Researcher: The surface in question is a patch of strands, loops and helix on bS16, a protein of the bacterial small ribosomal subunit, and a nanobody covers it.

The target sequence is MAVKIRLKRMGSKRNPFYRIVVADSRSPRDGRSIEQIGTYNPVVNPVEVKIDEEKALDWMSKGAKPSDTVRNLFSNEGIMKKFHEQKNSK

The starting nanobody is DVQLVESGGGLVQPGGSLRLSCAASGRPISTLVMGWFRQAPGKAREFVVAIDILGVTKDAVSLEGRFTISRDNAKNTVYLQINSLRPEDTAVYYCASVAIKSGVSLDSESDYDYWGQGTLVTVSS

The two are predicted to dock like this:
């Protein structure tokens, strides 16, 4: 497995903001992400979770593995259910 | 299915401190927003404090920081530390939880899916 989907912390200590990114776990030493597919803003109210569902499903279909936290966000937004349904129907 | 059980309520004197516990089962609290609400006699239930899946907290401004939420993921338990207790803090305190998703308001009781039975805190006059 070479590709993961994880949170990348942005913003300040008092005002955190997270990007949901696809990264190659074997990437160059600079650690650049391949693509941003969403955001999580925990400090606004109501909370803001934005995920490009088509990209998330596509990357996972190619074997990308979400971290535990990303998988929880995907599950709560219904994306993991859609992924499993697509996988089972193929 | 999540079950929440509060404990630690009781009678306390003004100026004192108290720590409430909320033991969760059914799901890891690391996957949930955990919140505390309270209901004083004859009043609507009101938001106290909440903590999200990444440990980011939100508290009611009117409570002036006297209420602190913390959690222990290994024990699947959240805590409410109440300091500088006042008679108006007398209430039943409820633990609540909800899965994080877009549009959830951490301070809105209608957005929380799971609730404990409550624990009574009485601050003597």
């Amino acid at each position: 497995m070479a590709v993961k989907i994880r949170l990348k912390r942005m913003g300040s200590k008092r005002n955190p903001f997270y990007r949901i990114v696809v990264a190659d776990s074997r990437s160059p030493r600079d650690g650049r992400s391949i693509e941003q597919i969403g955001t999580y803003n925990p400090v606004v109210n109501p909370v803001e979770v934005k995920i490009d569902e088509e990209k998330a499903l596509d990357w996972m279909s190619k074997g990308a593995k979400p971290s535990d936290t990303v998988r929880n966000l995907f599950s709560n937004e219904g994306i993991m259910k859609k992924f499993h349904e697509q996988k089972n129907s193929k | 299915d999540v079950q929440l059980v509060e404990s630690g309520g009781g009678l306390v004197q003004p100026g004192g401190s108290l720590r409430l516990s909320c033991a969760a089962s059914g799901r890891p609290i690391s996957t949930l927003v955990m919140g505390w609400f309270r209901q004083a006699p004859g009043k609507a239930r009101e938001f106290v404090v909440a903590i999200d899946i990444l440990g980011v907290t939100k508290d009611a401004v009117s409570l002036e920081g006297r209420f602190t939420i913390s959690r222990d993921n290994a024990k699947n338990t959240v805590y409410l530390q109440i300091n500088s207790l006042r008679p108006e803090d007398t209430a039943v305190y409820y633990c609540a939880s909800v899965a994080i998703k877009s549009g959830v308001s951490l301070d809105s009781e209608s957005d929380y899916d799971y609730w404990g039975q409550g624990t009574l805190v009485t601050v003597s006059s």

Modeller: All structures and outcomes here are computed, so calling a variant a better binder reflects a predicted interface rather than a measurement. Numbering runs sequentially along each chain, with no antibody scheme. Each variant builds on the reference, the best design so far.

Researcher: What happens with Leu54Arg, Gly103Ile and Asp107Gly together? In CDR2, Leu54 rests against target Leu7, Tyr18, Tyr40 and Thr69. In CDR3, Gly103 pairs backbones with target Val47, and Asp107 hydrogen-bonds to target Asn45.

Modeller: Predicted affinity decreases, and no reliable pose emerges. A charge in a largely nonpolar patch could be costly, but no substitution can be singled out.

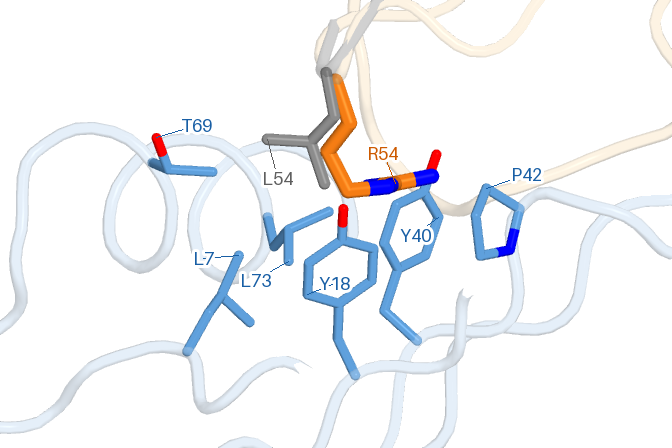
Leu54Arg overlaid on the reference pose near target Leu7, Tyr18 and Tyr40, with the old side chain gray, the new one orange and target residues blue. In every panel, a dashed line is a polar contact in that particular model; the description keeps to bonds found in a majority of the models.

Researcher: And Val56Ile, where the CDR2 valine touches target Pro42?

Modeller: The modelled interface is about as good as before. Isoleucine also reaches target Pro16 and Tyr18, to no evident benefit, so valine stays.

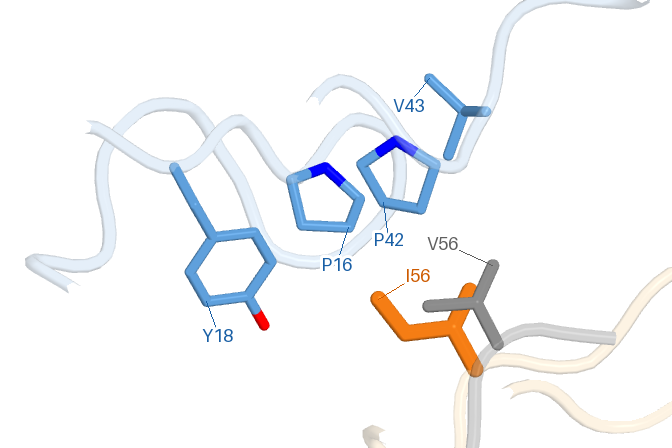
Val56Ile with target Pro16, Tyr18 and Pro42.

Researcher: Take Asp52Phe, Ser102Ile and Ser105Leu. Asp52 hydrogen-bonds to target Tyr40. Ser102 touches target Val49 and bonds through its backbone to Glu77, while Ser105 grazes target Asn45 and Pro46.

Modeller: This is a poorer predicted binder, with an uncertain placement. Each small polar side chain becomes a bulkier hydrophobic one, so crowding or lost hydrogen bonding might be responsible.

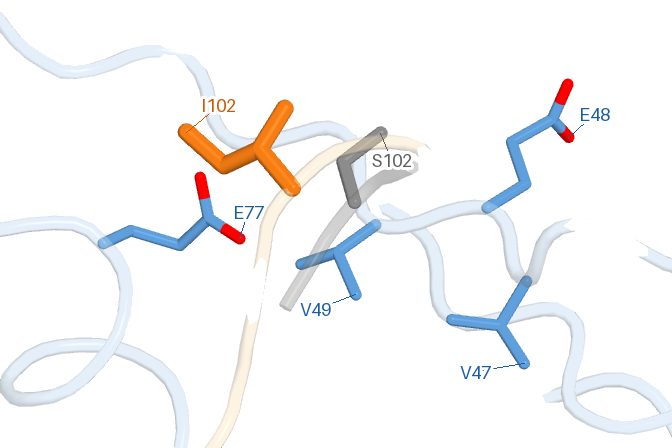
Ser102Ile overlaid on the reference pose near target Val49 and Glu77.

Researcher: What about Ser102Gly alone, at that serine beside target Val49 and Glu77?

Modeller: Predicted affinity holds roughly steady. The Val49 contact goes, but the bond to Glu77 survives, since it needs only backbone. The serine side chain seems to add little here, though the reference keeps it.

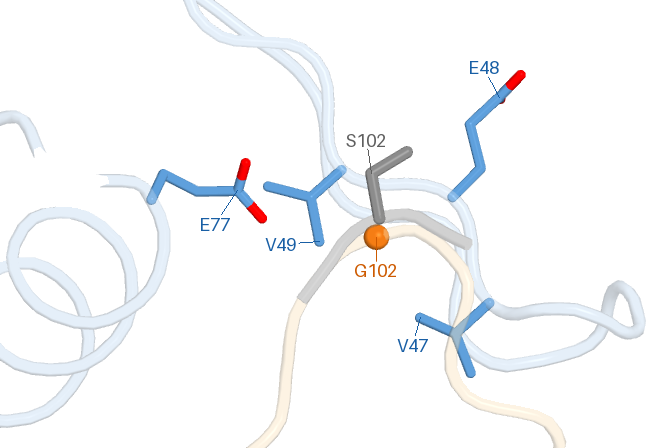
Ser102Gly with target Val49 and Glu77.

Researcher: How do Thr31Ser, Ile100Pro and Leu106Phe fare? Thr31, in CDR1, touches target Asn72. Ile100 lies against target Tyr40 and Val47, with a backbone bond to Asn76. Leu106 touches target Val47, with a backbone bond to Asn45.

Modeller: The modelled interface deteriorates, leaving no trustworthy pose. Proline restricts the backbone and lacks an amide hydrogen, which could disturb CDR3, but the other substitutions may contribute.

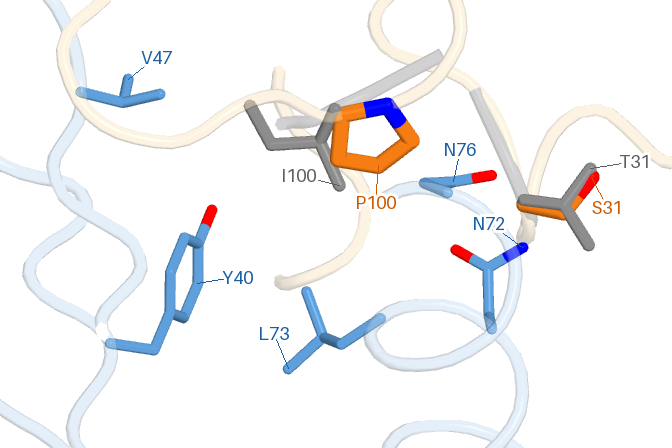
Ile100Pro and Thr31Ser overlaid on the reference pose near target Tyr40, Asn72 and Asn76.

Researcher: Consider Asp52Glu, Ile100Arg and Lys101Asp. Asp52 and Ile100 both meet target Tyr40, and Lys101 only brushes target Val47, Val49, Asn76 and Glu77.

Modeller: The result is a poorer predicted binder that cannot be placed with confidence. Arginine may suit the nonpolar contact badly, or Asp101 may repel target Glu77. This variant cannot separate those effects from lengthening Asp52.

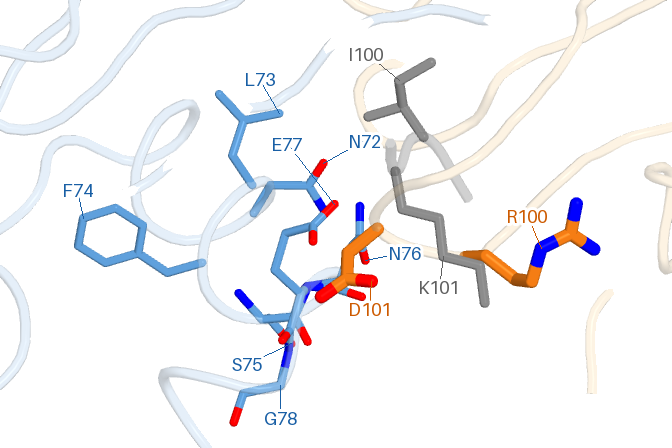
Lys101Asp and Ile100Arg overlaid on the reference pose near target Leu73, Asn76 and Glu77.

Researcher: And Ile100Asn by itself, replacing the side chain against target Tyr40 and Val47?

Modeller: Predicted affinity decreases, and the pose is unresolved. Asparagine is of similar size but polar, which suggests that this spot needs a hydrophobic group.

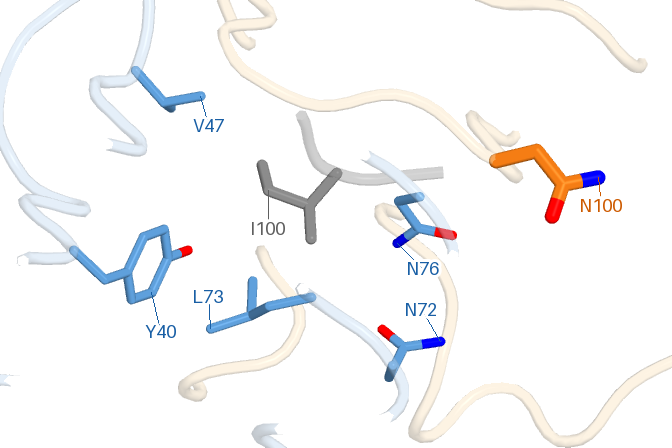
Ile100Asn overlaid on the reference pose near target Tyr40, Val47 and Asn76.

Researcher: What does Arg27Leu do? That CDR1 arginine makes only glancing contact with target Asn72 and Asn76.

Modeller: It leaves predicted affinity essentially unchanged. Leucine finds no lasting contact, and the arginine apparently offers little to lose at this stage. Arg27 remains.

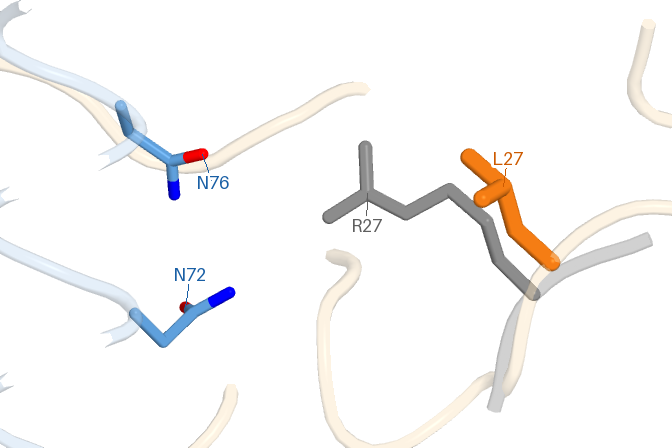
Arg27Leu with target Asn72 and Asn76.

Researcher: How about Leu54Asn, at the leucine among target Leu7, Tyr18, Tyr40 and Thr69?

Modeller: The modelled interface deteriorates, and no dependable arrangement appears. Burying an amide against leucine and aromatic rings probably strips it of water without supplying enough bonding partners.

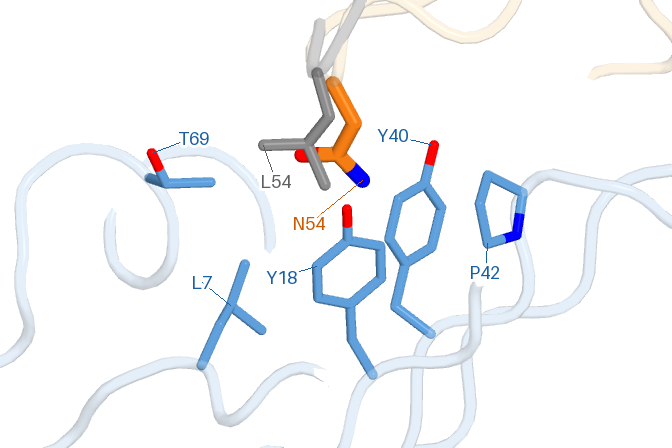
Leu54Asn overlaid on the reference pose near target Leu7, Tyr18 and Tyr40.

Researcher: What of Ile100Val, again at the contact with target Tyr40, Val47 and Asn76?

Modeller: Predicted affinity increases, and this becomes the reference. Valine keeps Tyr40 and the backbone bond to Asn76, and touches target Leu73 instead of Val47. Still branched and hydrophobic but one carbon smaller, it may fit more comfortably.

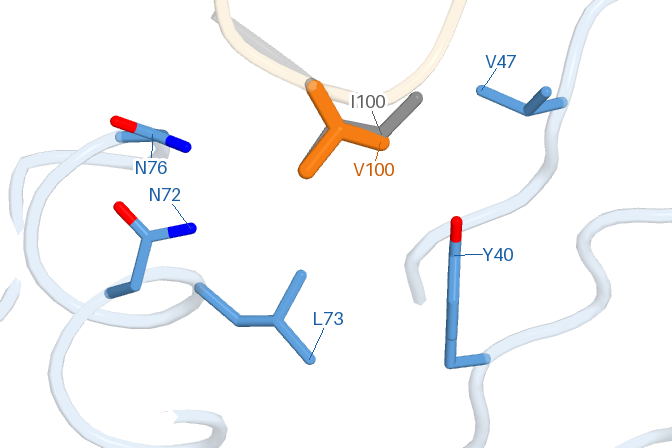
Ile100Val with target Tyr40, Val47, Leu73 and Asn76.

Researcher: And Gly103Glu, where the glycine pairs with the backbone of target Val47?

Modeller: That is a far poorer predicted binder, with no credible pose. Glycine allows close approach and unusual backbone angles, and a long charged side chain may prevent the loop from pairing.

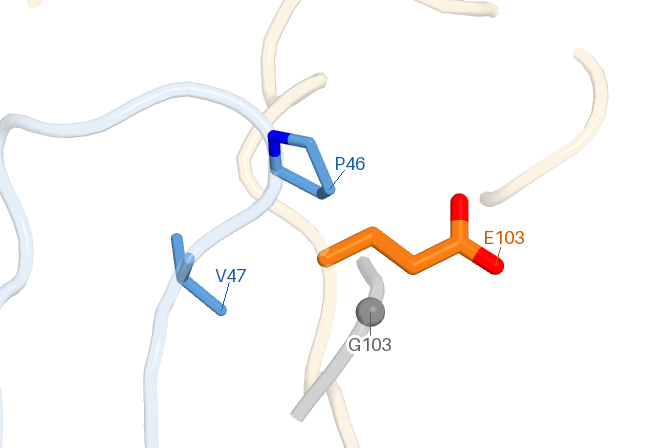
Gly103Glu overlaid on the reference pose near target Pro46 and Val47.

Researcher: What follows from Val100Ser? The valine touches target Tyr40 and Leu73, and its backbone bonds to Asn76.

Modeller: Predicted affinity decreases sharply, and the placement becomes unreliable. Like asparagine, serine is polar, so valine's advantage seems to depend on staying hydrophobic as well as compact.

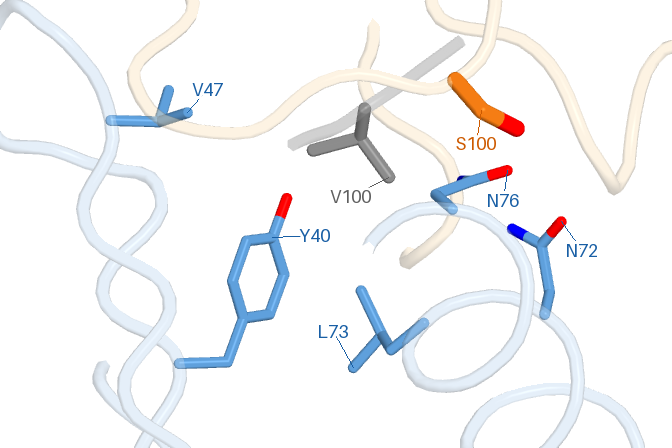
Val100Ser overlaid on the reference pose near target Tyr40, Leu73 and Asn76.

Researcher: How does Thr31His compare, given that the threonine touches only target Asn72?

Modeller: The modelled interface improves, so histidine is carried forward. It lies against target Asp68 and Asn72, hydrogen-bonds to Asp68, and bonds through its backbone to Asn72. Its polar ring plausibly reaches an acid that threonine cannot. Binder Ser102 also gains a bond to the backbone of target Val49.

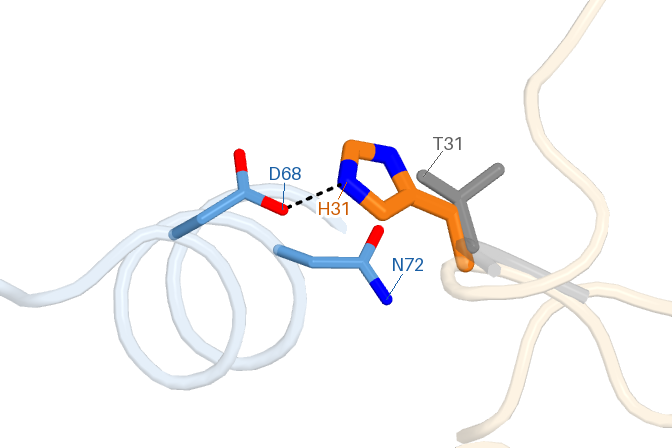
Thr31His with target Asp68 and Asn72.

Researcher: What about Leu54Val? In this reference the leucine contacts target Leu7, Tyr18 and Tyr40.

Modeller: It is a comparable predicted binder and is not adopted. Valine keeps both tyrosines and trades Leu7 for target Pro42. Set beside asparagine, this suggests that nonpolar character matters more than length.

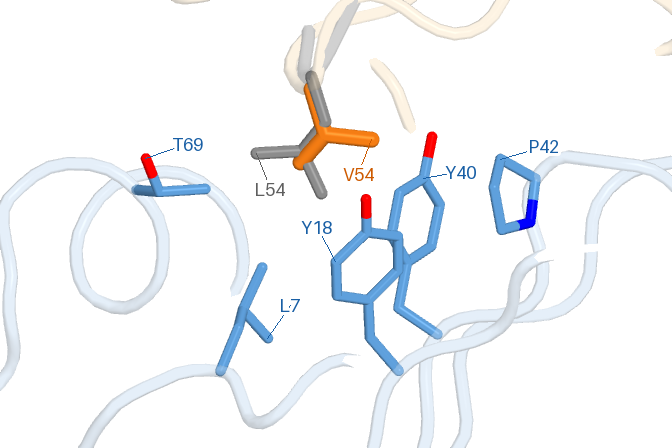
Leu54Val with target Leu7, Tyr18, Tyr40 and Pro42.

Researcher: And Leu106Phe alone, where leucine touches target Val47 and its backbone bonds to Asn45?

Modeller: Predicted affinity hardly moves, so the reference stands. Phenylalanine keeps Val47 but loses the Asn45 bond. Binder Val100 regains contact with target Leu73, while binder Ile53 loses target Tyr40 and binder Ser102 its bond to target Val49. The ring seems to be accommodated without net gain.

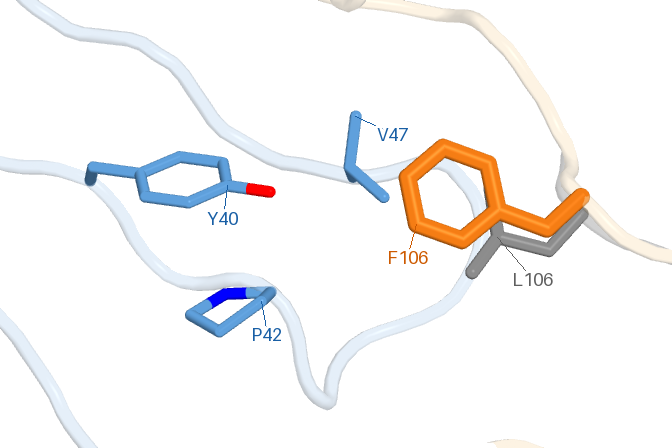
Leu106Phe with target Tyr40, Pro42 and Val47.

Researcher: Suppose Leu54Val, Val104Met and Leu106Phe come together. Both leucines have the contacts just described, and Val104 pairs backbones with target Val47.

Modeller: This is a better predicted binder, and all three enter the reference. Val54 touches target Tyr18 and Tyr40. Met104 keeps the backbone pairing and adds side-chain contact with Val47, and Phe106 meets target Pro42 and Val47. More nonpolar packing may outweigh the lost bonds from binder Ser102 to target Glu77 and binder Asp107 to target Asn45. Val104Met has no variant of its own, so the gain could come from it or from the combination.

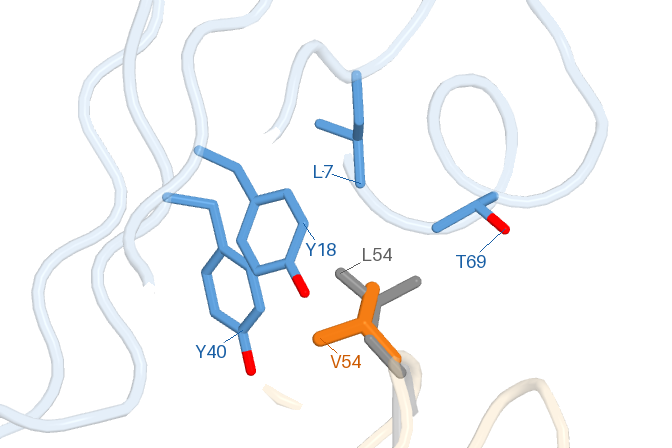
Leu54Val with target Leu7, Tyr18 and Tyr40.

Researcher: What does Ser102Asn bring? The serine now touches target Val49 and hydrogen-bonds to its backbone.

Modeller: Predicted affinity increases, and asparagine joins the reference. It makes the same contacts, so these alone do not explain the gain. Elsewhere, binder Arg27 acquires a hydrogen bond to target Asn72, which may contribute.

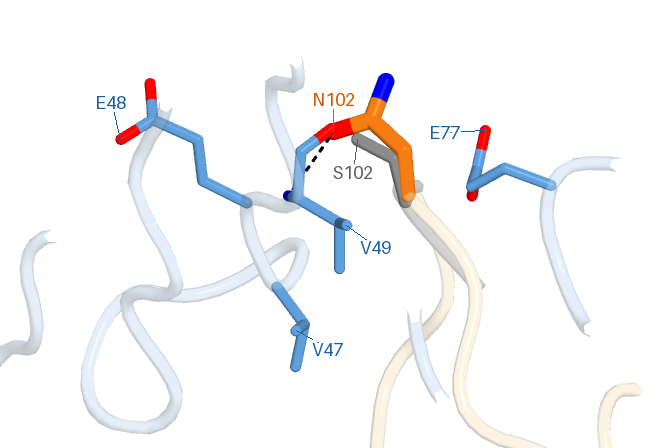
Ser102Asn with target Val47, Glu48, Val49 and Glu77.

Researcher: And His31Ser, at the histidine bonded to target Asp68 and Asn72?

Modeller: The modelled interface deteriorates greatly. Serine still touches Asn72, but both hydrogen bonds vanish, as does the one from binder Arg27 to Asn72. Like threonine, it seems too short to engage Asp68, so histidine stays.

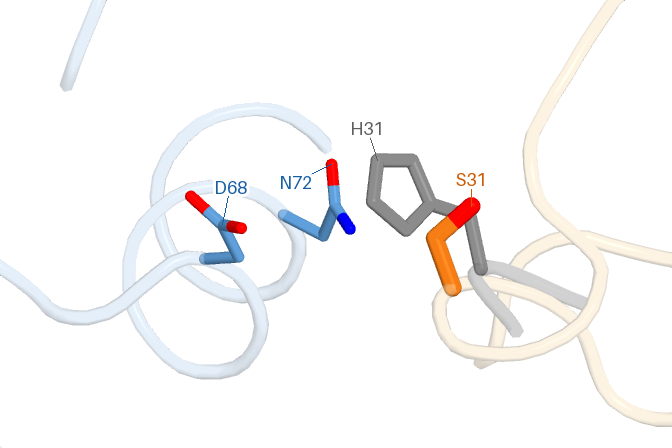
His31Ser with target Asp68 and Asn72.

Researcher: Which design is best overall?

Modeller: The one carrying Thr31His, Leu54Val, Ile100Val, Ser102Asn, Val104Met and Leu106Phe. It is a far better predicted binder than the start, with a confidently modelled interface.

Its sequence is DVQLVESGGGLVQPGGSLRLSCAASGRPISHLVMGWFRQAPGKAREFVVAIDIVGVTKDAVSLEGRFTISRDNAKNTVYLQINSLRPEDTAVYYCASVAVKNGMSFDSESDYDYWGQGTLVTVSS

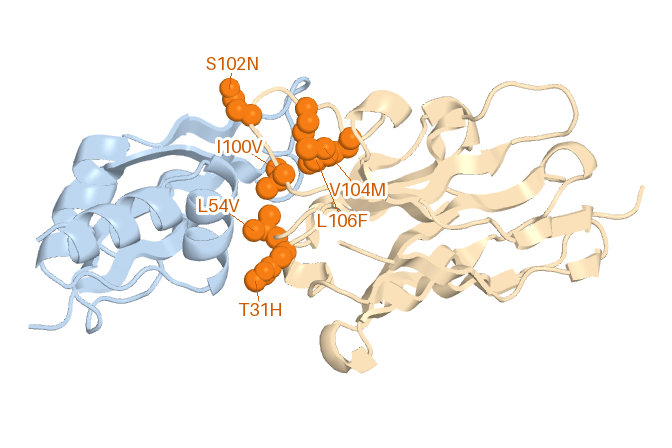
The whole final complex, with the target pale blue, the binder pale orange and the side chains that differ from the start as orange spheres.

Researcher: So what does this target want from a binder?

Modeller: The predictions favor a nonpolar centre around target Tyr40, supplied by binder Ile53, a valine or leucine at 54, and a compact valine at 100. Binder Asp52 hydrogen-bonds to that tyrosine, though its value is never isolated. Along target Val47, they favor glycine at 103 and backbone pairing through 103 and 104, with Met104 and Phe106 supported as part of a combination.

At the polar margins, they favor binder His31 against target Asp68 and Asn72, and binder Asn102 bonding to the backbone of target Val49. The substitutions to avoid are polar residues at 54 or 100, glutamate at 103, and a short side chain in place of His31.